Scientist: The target is an N-acetyltransferase domain-containing protein from Priestia koreensis.

Target sequence: MQSIHSSLDYFITTDQELFDQSFICDYLHNTSYWAKGRPYDVIQKSIHNSLSFGLFKGSPSNKKQVGFARLVTDQATFAYLADVFVVEVERGQGLGKWMVETVLTHPEISDIKRVMLVTNDAHDLYAQFGFTSLATPEKVMELKRQRP

Starting minibinder: NDAERYEEAKEEYYEFTEQFERLFKEIRREAEERGGDYEDAERRIARLQRQQEDFSEYFEEKLAALARKIEEQNQ

Backbone model:
Amino acid sequence: MQSIHSSLDYFITTDQELFDQSFICDYLHNTSYWAKGRPYDVIQKSIHNSLSFGLFKGSPSNKKQVGFARLVTDQATFAYLADVFVVEVERGQGLGKWMVETVLTHPEISDIKRVMLVTNDAHDLYAQFGFTSLATPEKVMELKRQRP
Amino acid sequence: NDAERYEEAKEEYYEFTEQFERLFKEIRREAEERGGDYEDAERRIARLQRQQEDFSEYFEEKLAALARKIEEQNQ
Repeated sequence: MQSIHSSLDYFITTDQELFDQSFICDYLHNTSYWAKGRPYDVIQKSIHNSLSFGLFKGSPSNKKQVGFARLVTDQATFAYLADVFVVEVERGQGLGKWMVETVLTHPEISDIKRVMLVTNDAHDLYAQFGFTSLATPEKVMELKRQRP
Repeated sequence: NDAERYEEAKEEYYEFTEQFERLFKEIRREAEERGGDYEDAERRIARLQRQQEDFSEYFEEKLAALARKIEEQNQ
């Protein structure tokens, strides 16, 4: 799917053939606080096995990737929104909000009853789309694997 | 399969073309509402038209590549 920004020279695509894989891997591995140090092969596997969105400046023949998001989803019952970013120099133009809107209105996931995420610092952004804290956080459990 | 991907790409191309047409209409409508300030509207439309032409080439190349795969499968 391709989405065009109404007033700025940007587009969002789910066509992974257009993705700058090195850019995504470099950002998550080196710059993100949540995925710092994540191995490149793990990142690439996560992109391939998710409904992934690339945010680009320009158009297909003259493009620069400036952001990314992915949904871990069966496209039926559940989605987890992960690895959302816009590079710092491109922030302040509403691109993050537009990308989240594009993700949540995607035809393959717009009927999903439950979309979840984790964030340290973007609560106000996601609240605009109806995200709230868990009503019963004690019902959510996790298995954390760690090496000795 | 490649045949399903080809039909999906055709529908995507059509929907994408309609997206640009809606943007052009909205830009023209806004200019008319502002008393006919068409200079800004023409600049915005020209920028979008260049972007549309590039995306048209992308879709045509994608469709051509899928058509070649389908033809190879029928050999």

Colleague: All structures and binding effects discussed here are computed, not measured.

Scientist: What does F20Y/F55W/A65R do?

Colleague: This mutant is predicted to bind more tightly and becomes the parent. On the binder's second helix, Trp55 keeps most of phenylalanine's contacts, including the target's Phe11 and Pro60, and trades Ser59 for Leu18. Arg65 forms a salt bridge with the target's Glu17, beyond alanine's reach. On the first helix, Tyr20 rests against the target's Ile4, as phenylalanine did. The larger nonpolar surface and the charge pair could both help.

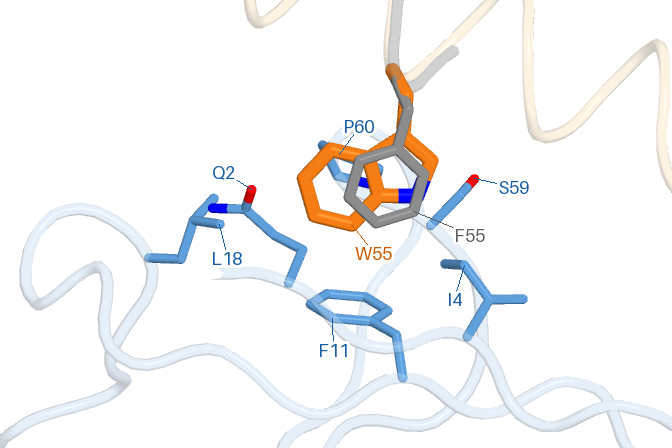
F55W among the target's Gln2, Ile4, Phe11, Leu18, Ser59 and Pro60, with the old side chain gray, the new one orange and target residues blue. These views use one predicted model apiece and draw its polar contacts as dashes; the discussion ignores those that don't recur across predictions.

Scientist: How about K62R/R65A?

Colleague: The pair is computed to be unfavorable. Lys62 paired with the target's Asp15, whereas Arg62 only grazes its Gln2, and Ala65 gives up the bridge to its Glu17. Losing these links to the acidic patch probably explains the decline.

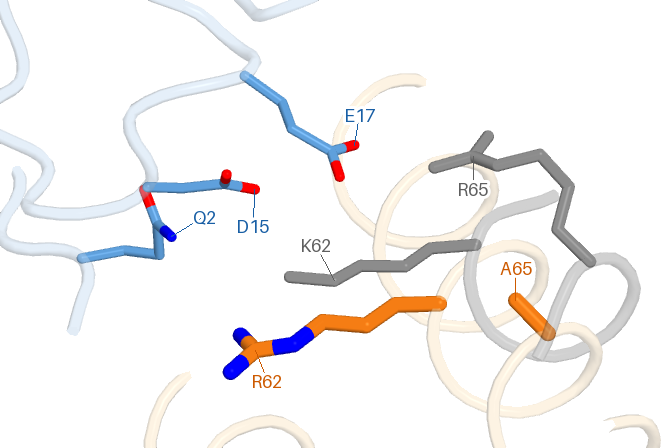
K62R/R65A with the target's Gln2, Asp15 and Glu17.

Scientist: And E8Q/Q51F?

Colleague: Predicted binding is tighter, so both mutations enter the parent. Gln51 hydrogen-bonded to the target's Asp9. Phe51 instead lies against that residue and Ser59, while the binder's Arg47 gains a salt bridge to Asp9, which may account for some of the gain. Binder position 8 makes no lasting contact either way.

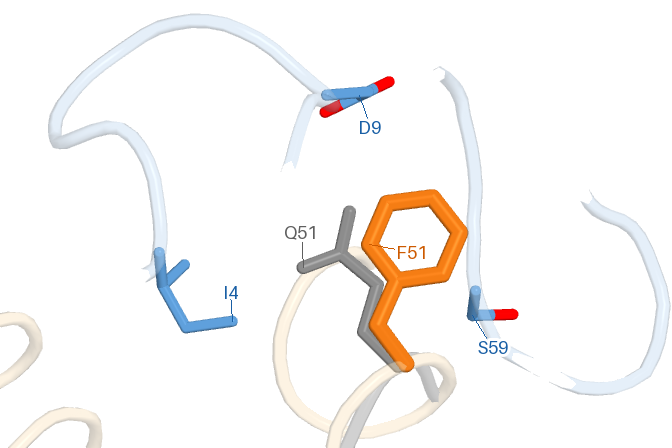
Q51F beside the target's Ile4, Asp9 and Ser59.

Scientist: What happens with R44H/D54N?

Colleague: It is predicted to bind much more weakly, with no reliable placement on the target. Arg44 only brushed the target's Ser6 and Ser7, but Asp54 hydrogen-bonded to its Ser59 and Ser61, including the Ser61 backbone. Asparagine has a similar size but no charge, and swaps an acceptor oxygen for a donor group. That makes D54N the likelier cause, though it isn't isolated.

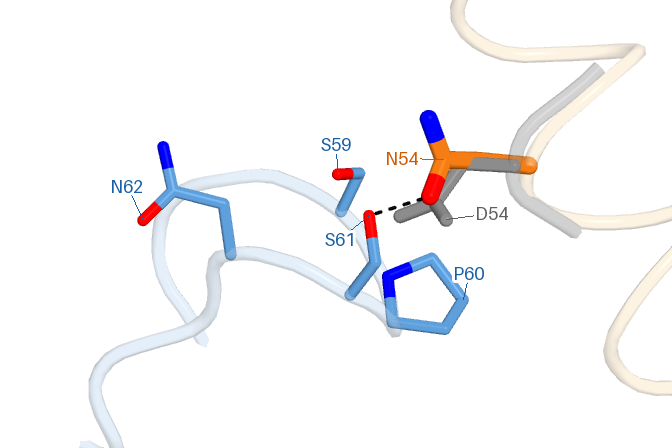
D54N at the target's Ser59, Pro60, Ser61 and Asn62.

Scientist: What about E12L/Q19R/D54E?

Colleague: These are computed to be strongly unfavorable. Leu12 loses glutamate's hydrogen bond to the backbone of the target's Met1. Gln19 bonded to the target backbone at Gln2 and Ile4, and Arg19 shifts to Ile4 and His5. Glu54 still reaches the target's serine loop, but loses the bond to the Ser61 side chain and the contact with Pro60. The longer side chains may push the binder out of position.

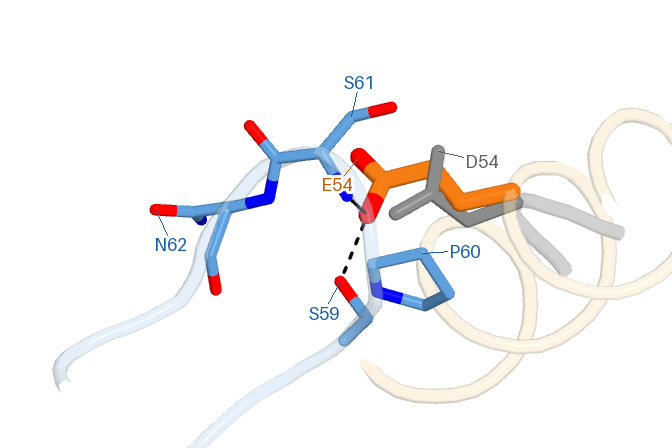
D54E with the target's loop from Ser59 to Asn62.

Scientist: How does E12D/W55F fare?

Colleague: This mutant is predicted to bind more weakly. Asp12 keeps the backbone bond to the target's Met1 but no longer packs against that residue. Phe55 retains the target's Gln2, Phe11 and Pro60 but misses Leu18. Both side chains are smaller, so reduced packing is a plausible cause.

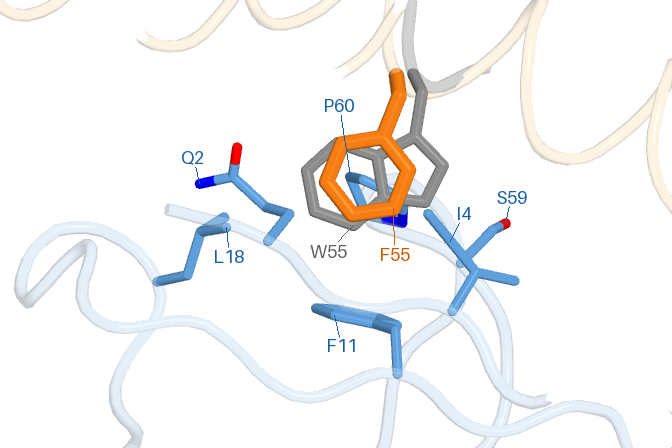
W55F near the target's Gln2, Ile4, Phe11, Leu18 and Pro60.

Scientist: What does Y58R do?

Colleague: It is computed to be highly unfavorable. Tyr58 hydrogen-bonded to the target's Asp15 and lay against its Leu18 and Pro60. Arg58 still touches those two and forms salt bridges with the target's Asp15 and Glu17, but the binder's Lys62 loses its own bridge to Asp15. Arginine may compete with that lysine, and probably covers nonpolar surface less well than a ring.

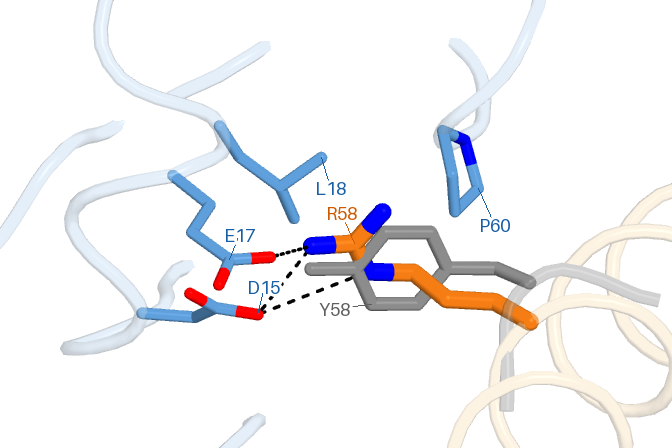
Y58R with the target's Asp15, Glu17, Leu18 and Pro60.

Scientist: And F51K/E61K?

Colleague: The mutant is predicted to bind more tightly and takes over as parent. Where Phe51 only packed, Lys51 forms a salt bridge with the target's Asp9, and the bridge from the binder's Arg47 disappears. Lysine seems a more natural neighbor for a carboxylate. Binder position 61 has no stable contact before or after, though its charge reversal could contribute at a distance.

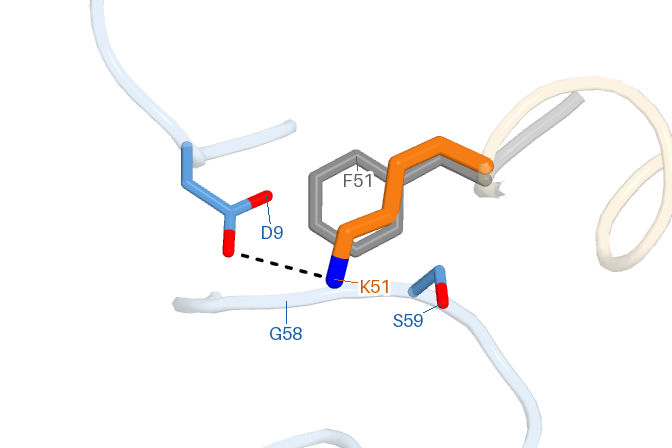
F51K beside the target's Asp9, Gly58 and Ser59.

Scientist: What comes of D54E/Y58E?

Colleague: Predicted binding is far weaker, and no convincing complex emerges. In the parent, Asp54 holds the target's serines and Tyr58 covers its Leu18 and Pro60. The mutations lengthen the first and replace the second with a negative charge, which the target's nearby Asp15 would be expected to repel.

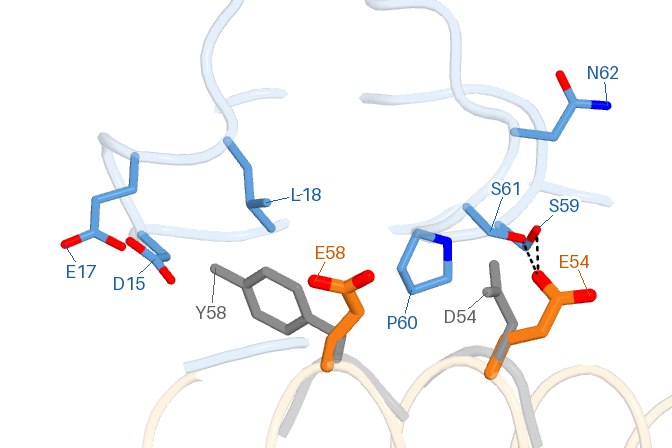
D54E/Y58E with the target's Asp15, Glu17, Leu18, Ser59, Pro60 and Ser61.

Scientist: How about F16L/Q19H/F59I?

Colleague: The combination is computed to be unfavorable. Phe16 packed against the target's Gln2 and Ile4, while Leu16 just skims Ile4. His19 touches the target's Ile4 and Ser6 without glutamine's backbone bonds, and Ile59 loses phenylalanine's contact with its Gln2. The binder's Arg22 gains a bond to the target's Ser6 backbone, apparently too little to offset the looser hold on the N-terminal strand.

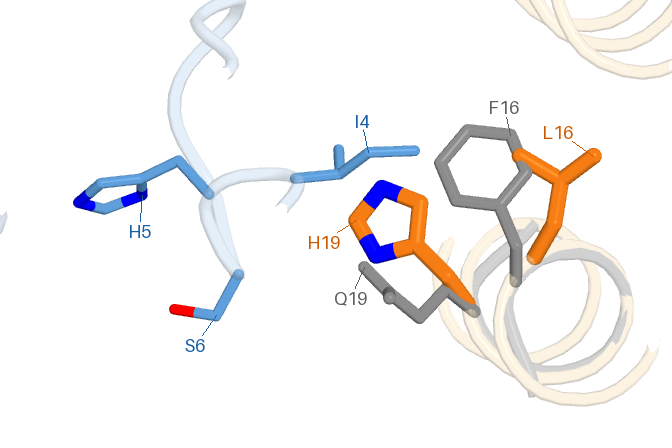
Q19H and F16L near the target's Ile4, His5 and Ser6, with the old binder laid onto the new pose.

Scientist: What happens with L23F/K51D/D54A?

Colleague: This one is predicted to bind much more weakly. Asp51 replaces the salt bridge to the target's Asp9 with two negative charges side by side. Ala54 cannot make aspartate's bonds to the target's serines and hardly meets their loop. Phe23 keeps leucine's contact with the target's Ile4 but loses Ser6. Repulsion and lost hydrogen bonds probably add up.

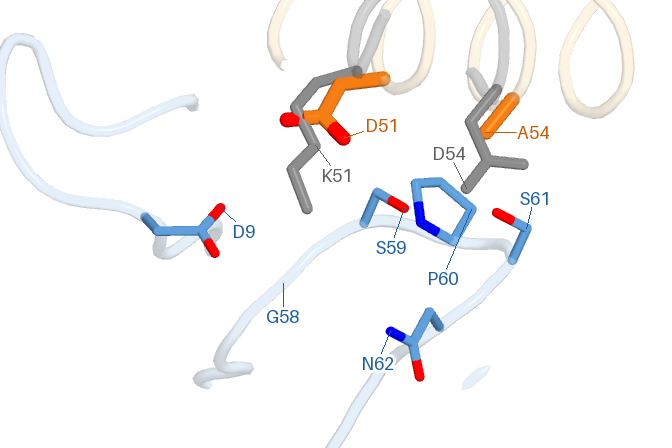
D54A and K51D with the target's Asp9 and its loop from Gly58 to Asn62.

Scientist: And Q19E/R44T/D54F?

Colleague: They are computed to be very unfavorable, leaving the binding mode uncertain. Glutamate lacks the donor group of Gln19, which bonded to the target's strand, and phenylalanine offers the target's serines nothing like the carboxylate of Asp54. Either could be responsible, whereas Arg44 made only glancing contact.

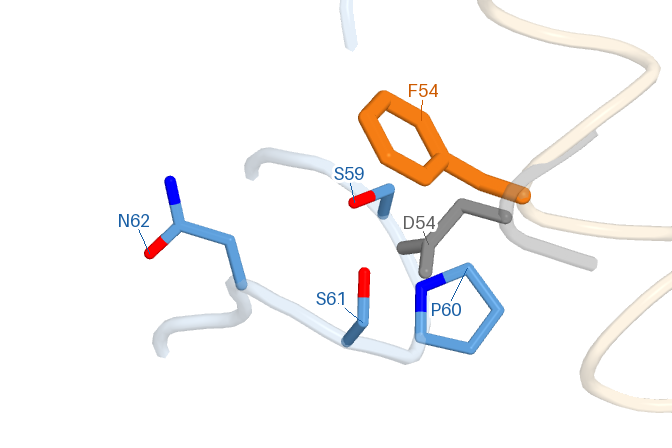
D54F at the target's Ser59, Pro60, Ser61 and Asn62.

Scientist: What does Y20F/Q73E do?

Colleague: It is predicted to bind far more weakly. Phe20 packs against the target's Ile4 as tyrosine did, and binder position 73 has no persistent contact either way. Elsewhere, Gln19 loses its bond to the target's Gln2 backbone and Trp55 loses the target's Leu18. That suggests a small shift, but the contacts don't explain so large a drop.

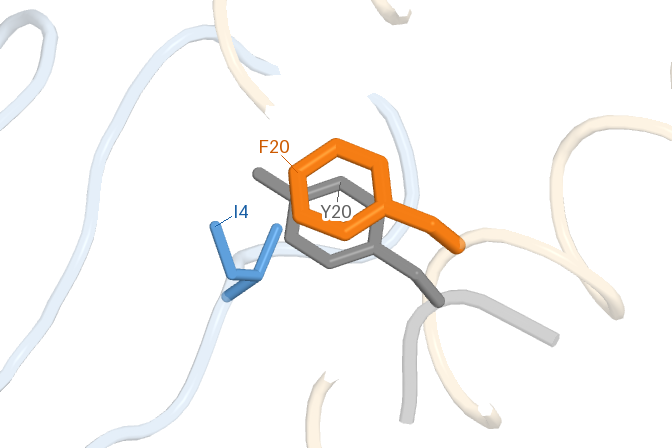
Y20F next to the target's Ile4.

Scientist: How about E26D?

Colleague: Predicted binding is essentially unchanged, and the parent keeps Glu26. Neither acid engages the target steadily from this first-helix position, and the charge stays the same.

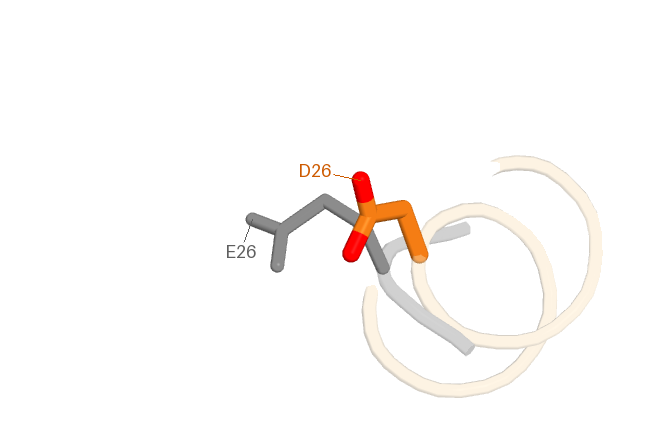
E26D, with no target residue close enough to be drawn.

Scientist: What about W55Y/R65K?

Colleague: The pair is computed to be strongly unfavorable and yields no trustworthy pose. Trp55 spanned the target's Gln2, Phe11, Leu18 and Pro60, and tyrosine would bring a smaller ring and a hydroxyl into that largely nonpolar site. Lysine keeps the charge of Arg65 but may reach the target's Glu17 less easily. Their effects can't be separated.

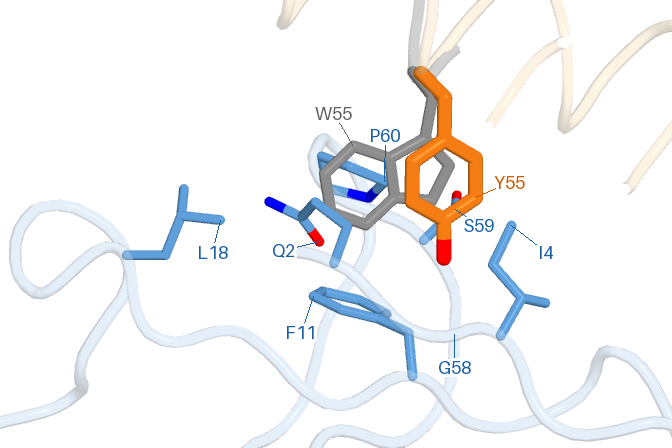
W55Y among the target's Gln2, Ile4, Phe11, Leu18 and Pro60.

Scientist: How does F16W/Q19N fare?

Colleague: Much weaker binding is predicted. Trp16 adds the target's Ser3 to phenylalanine's contacts with Gln2 and Ile4, but the shorter Asn19 loses glutamine's backbone bonds. The binder's Leu23, Trp55 and Phe59 also shed contacts. The bulky ring may hold the surfaces apart, or asparagine may simply fall short.

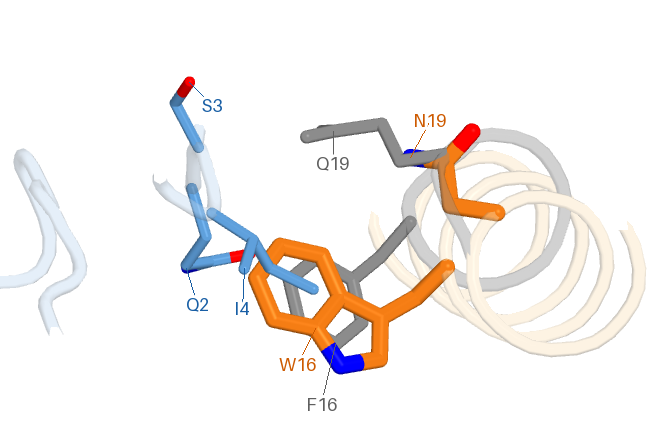
F16W/Q19N along the target's Gln2, Ser3 and Ile4.

Scientist: And F16V?

Colleague: It is computed to be favorable and joins the parent. Val16 keeps phenylalanine's contact with the target's Gln2 but gives up Ile4. Trp55 now reaches that isoleucine, and Glu12 gains a hydrogen bond to the target's Gln2. Valine may leave room for its neighbors to settle, although the earlier mutant containing Leu16 cautions that shrinking this residue is no guarantee.

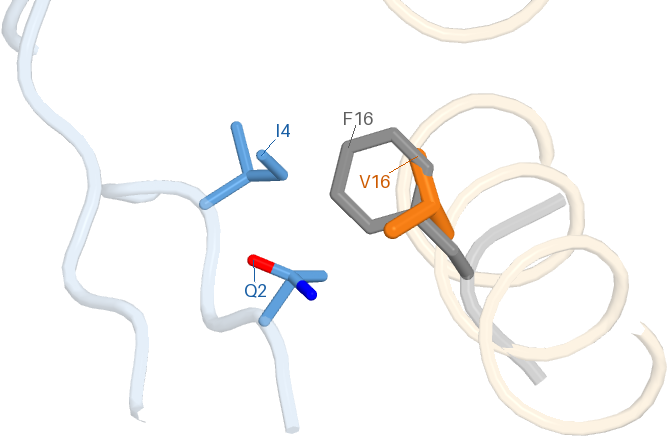
F16V beside the target's Gln2 and Ile4.

Scientist: What does E12Y/Y20F do?

Colleague: This mutant is predicted to bind more weakly. Tyr12 preserves glutamate's packing and backbone bond at the target's Met1 but loses the bond to Gln2. Phe20 still meets the target's Ile4, while Gln19 stops packing there. The lost bond may matter, but so may Y20F, which also appeared in an earlier unfavorable mutant.

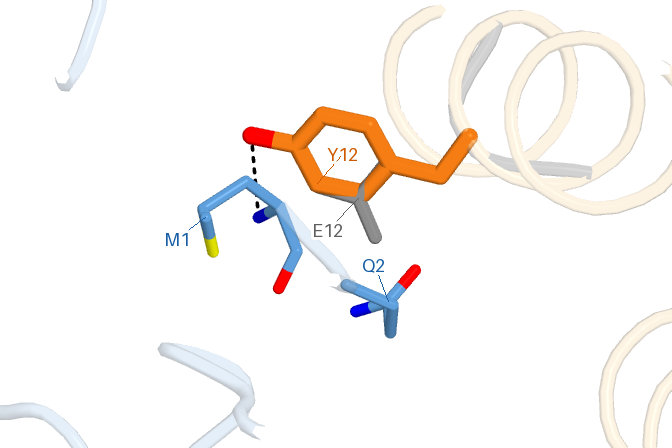
E12Y with the target's Met1 and Gln2.

Scientist: Which design comes out best overall?

Colleague: The parent carrying E8Q/F16V/F20Y/Q51K/F55W/E61K/A65R relative to the start. It is predicted to bind much more tightly than the starting design, with a confidently modelled interface.

Final sequence: NDAERYEQAKEEYYEVTEQYERLFKEIRREAEERGGDYEDAERRIARLQRKQEDWSEYFEKKLARLARKIEEQNQ

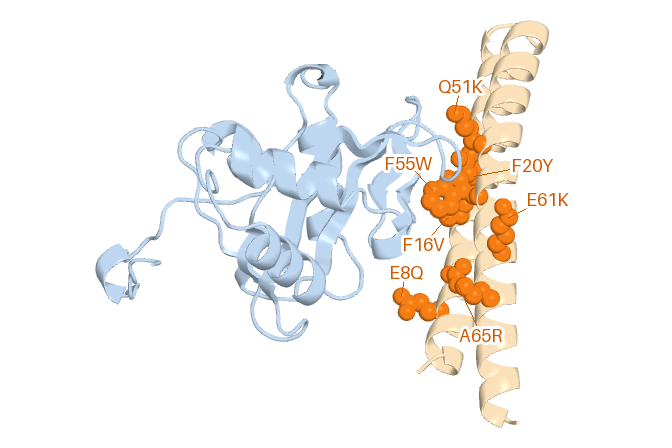
The final complex, with the target pale blue, the binder pale orange and side chains that differ from the start as orange spheres.

Scientist: So what does this target want from a binder?

Colleague: The predictions favor a broad aromatic center on the second helix. Trp55 covers the target's Gln2, Ile4, Phe11, Leu18 and Pro60, flanked by Tyr58 and Phe59. Around it, they favor a short carboxylate, Asp54, for the target's Ser59 and Ser61, and a positive partner for each nearby target acid: Lys51 for Asp9, Lys62 for Asp15 and Arg65 for Glu17.

On the first helix, they favor Glu12 and Gln19 for hydrogen bonds to the target's N-terminal backbone, a compact Val16 between them, Tyr20 against the target's Ile4 and Leu23 against its Ser6.

They argue against replacing the binder's Asp54 or Gln19, shrinking Trp55, putting a charge at position 58, or facing the target's Asp9 with another acid. Most of that evidence comes from combined mutations, so the overall pattern is firmer than any single residue's share in it.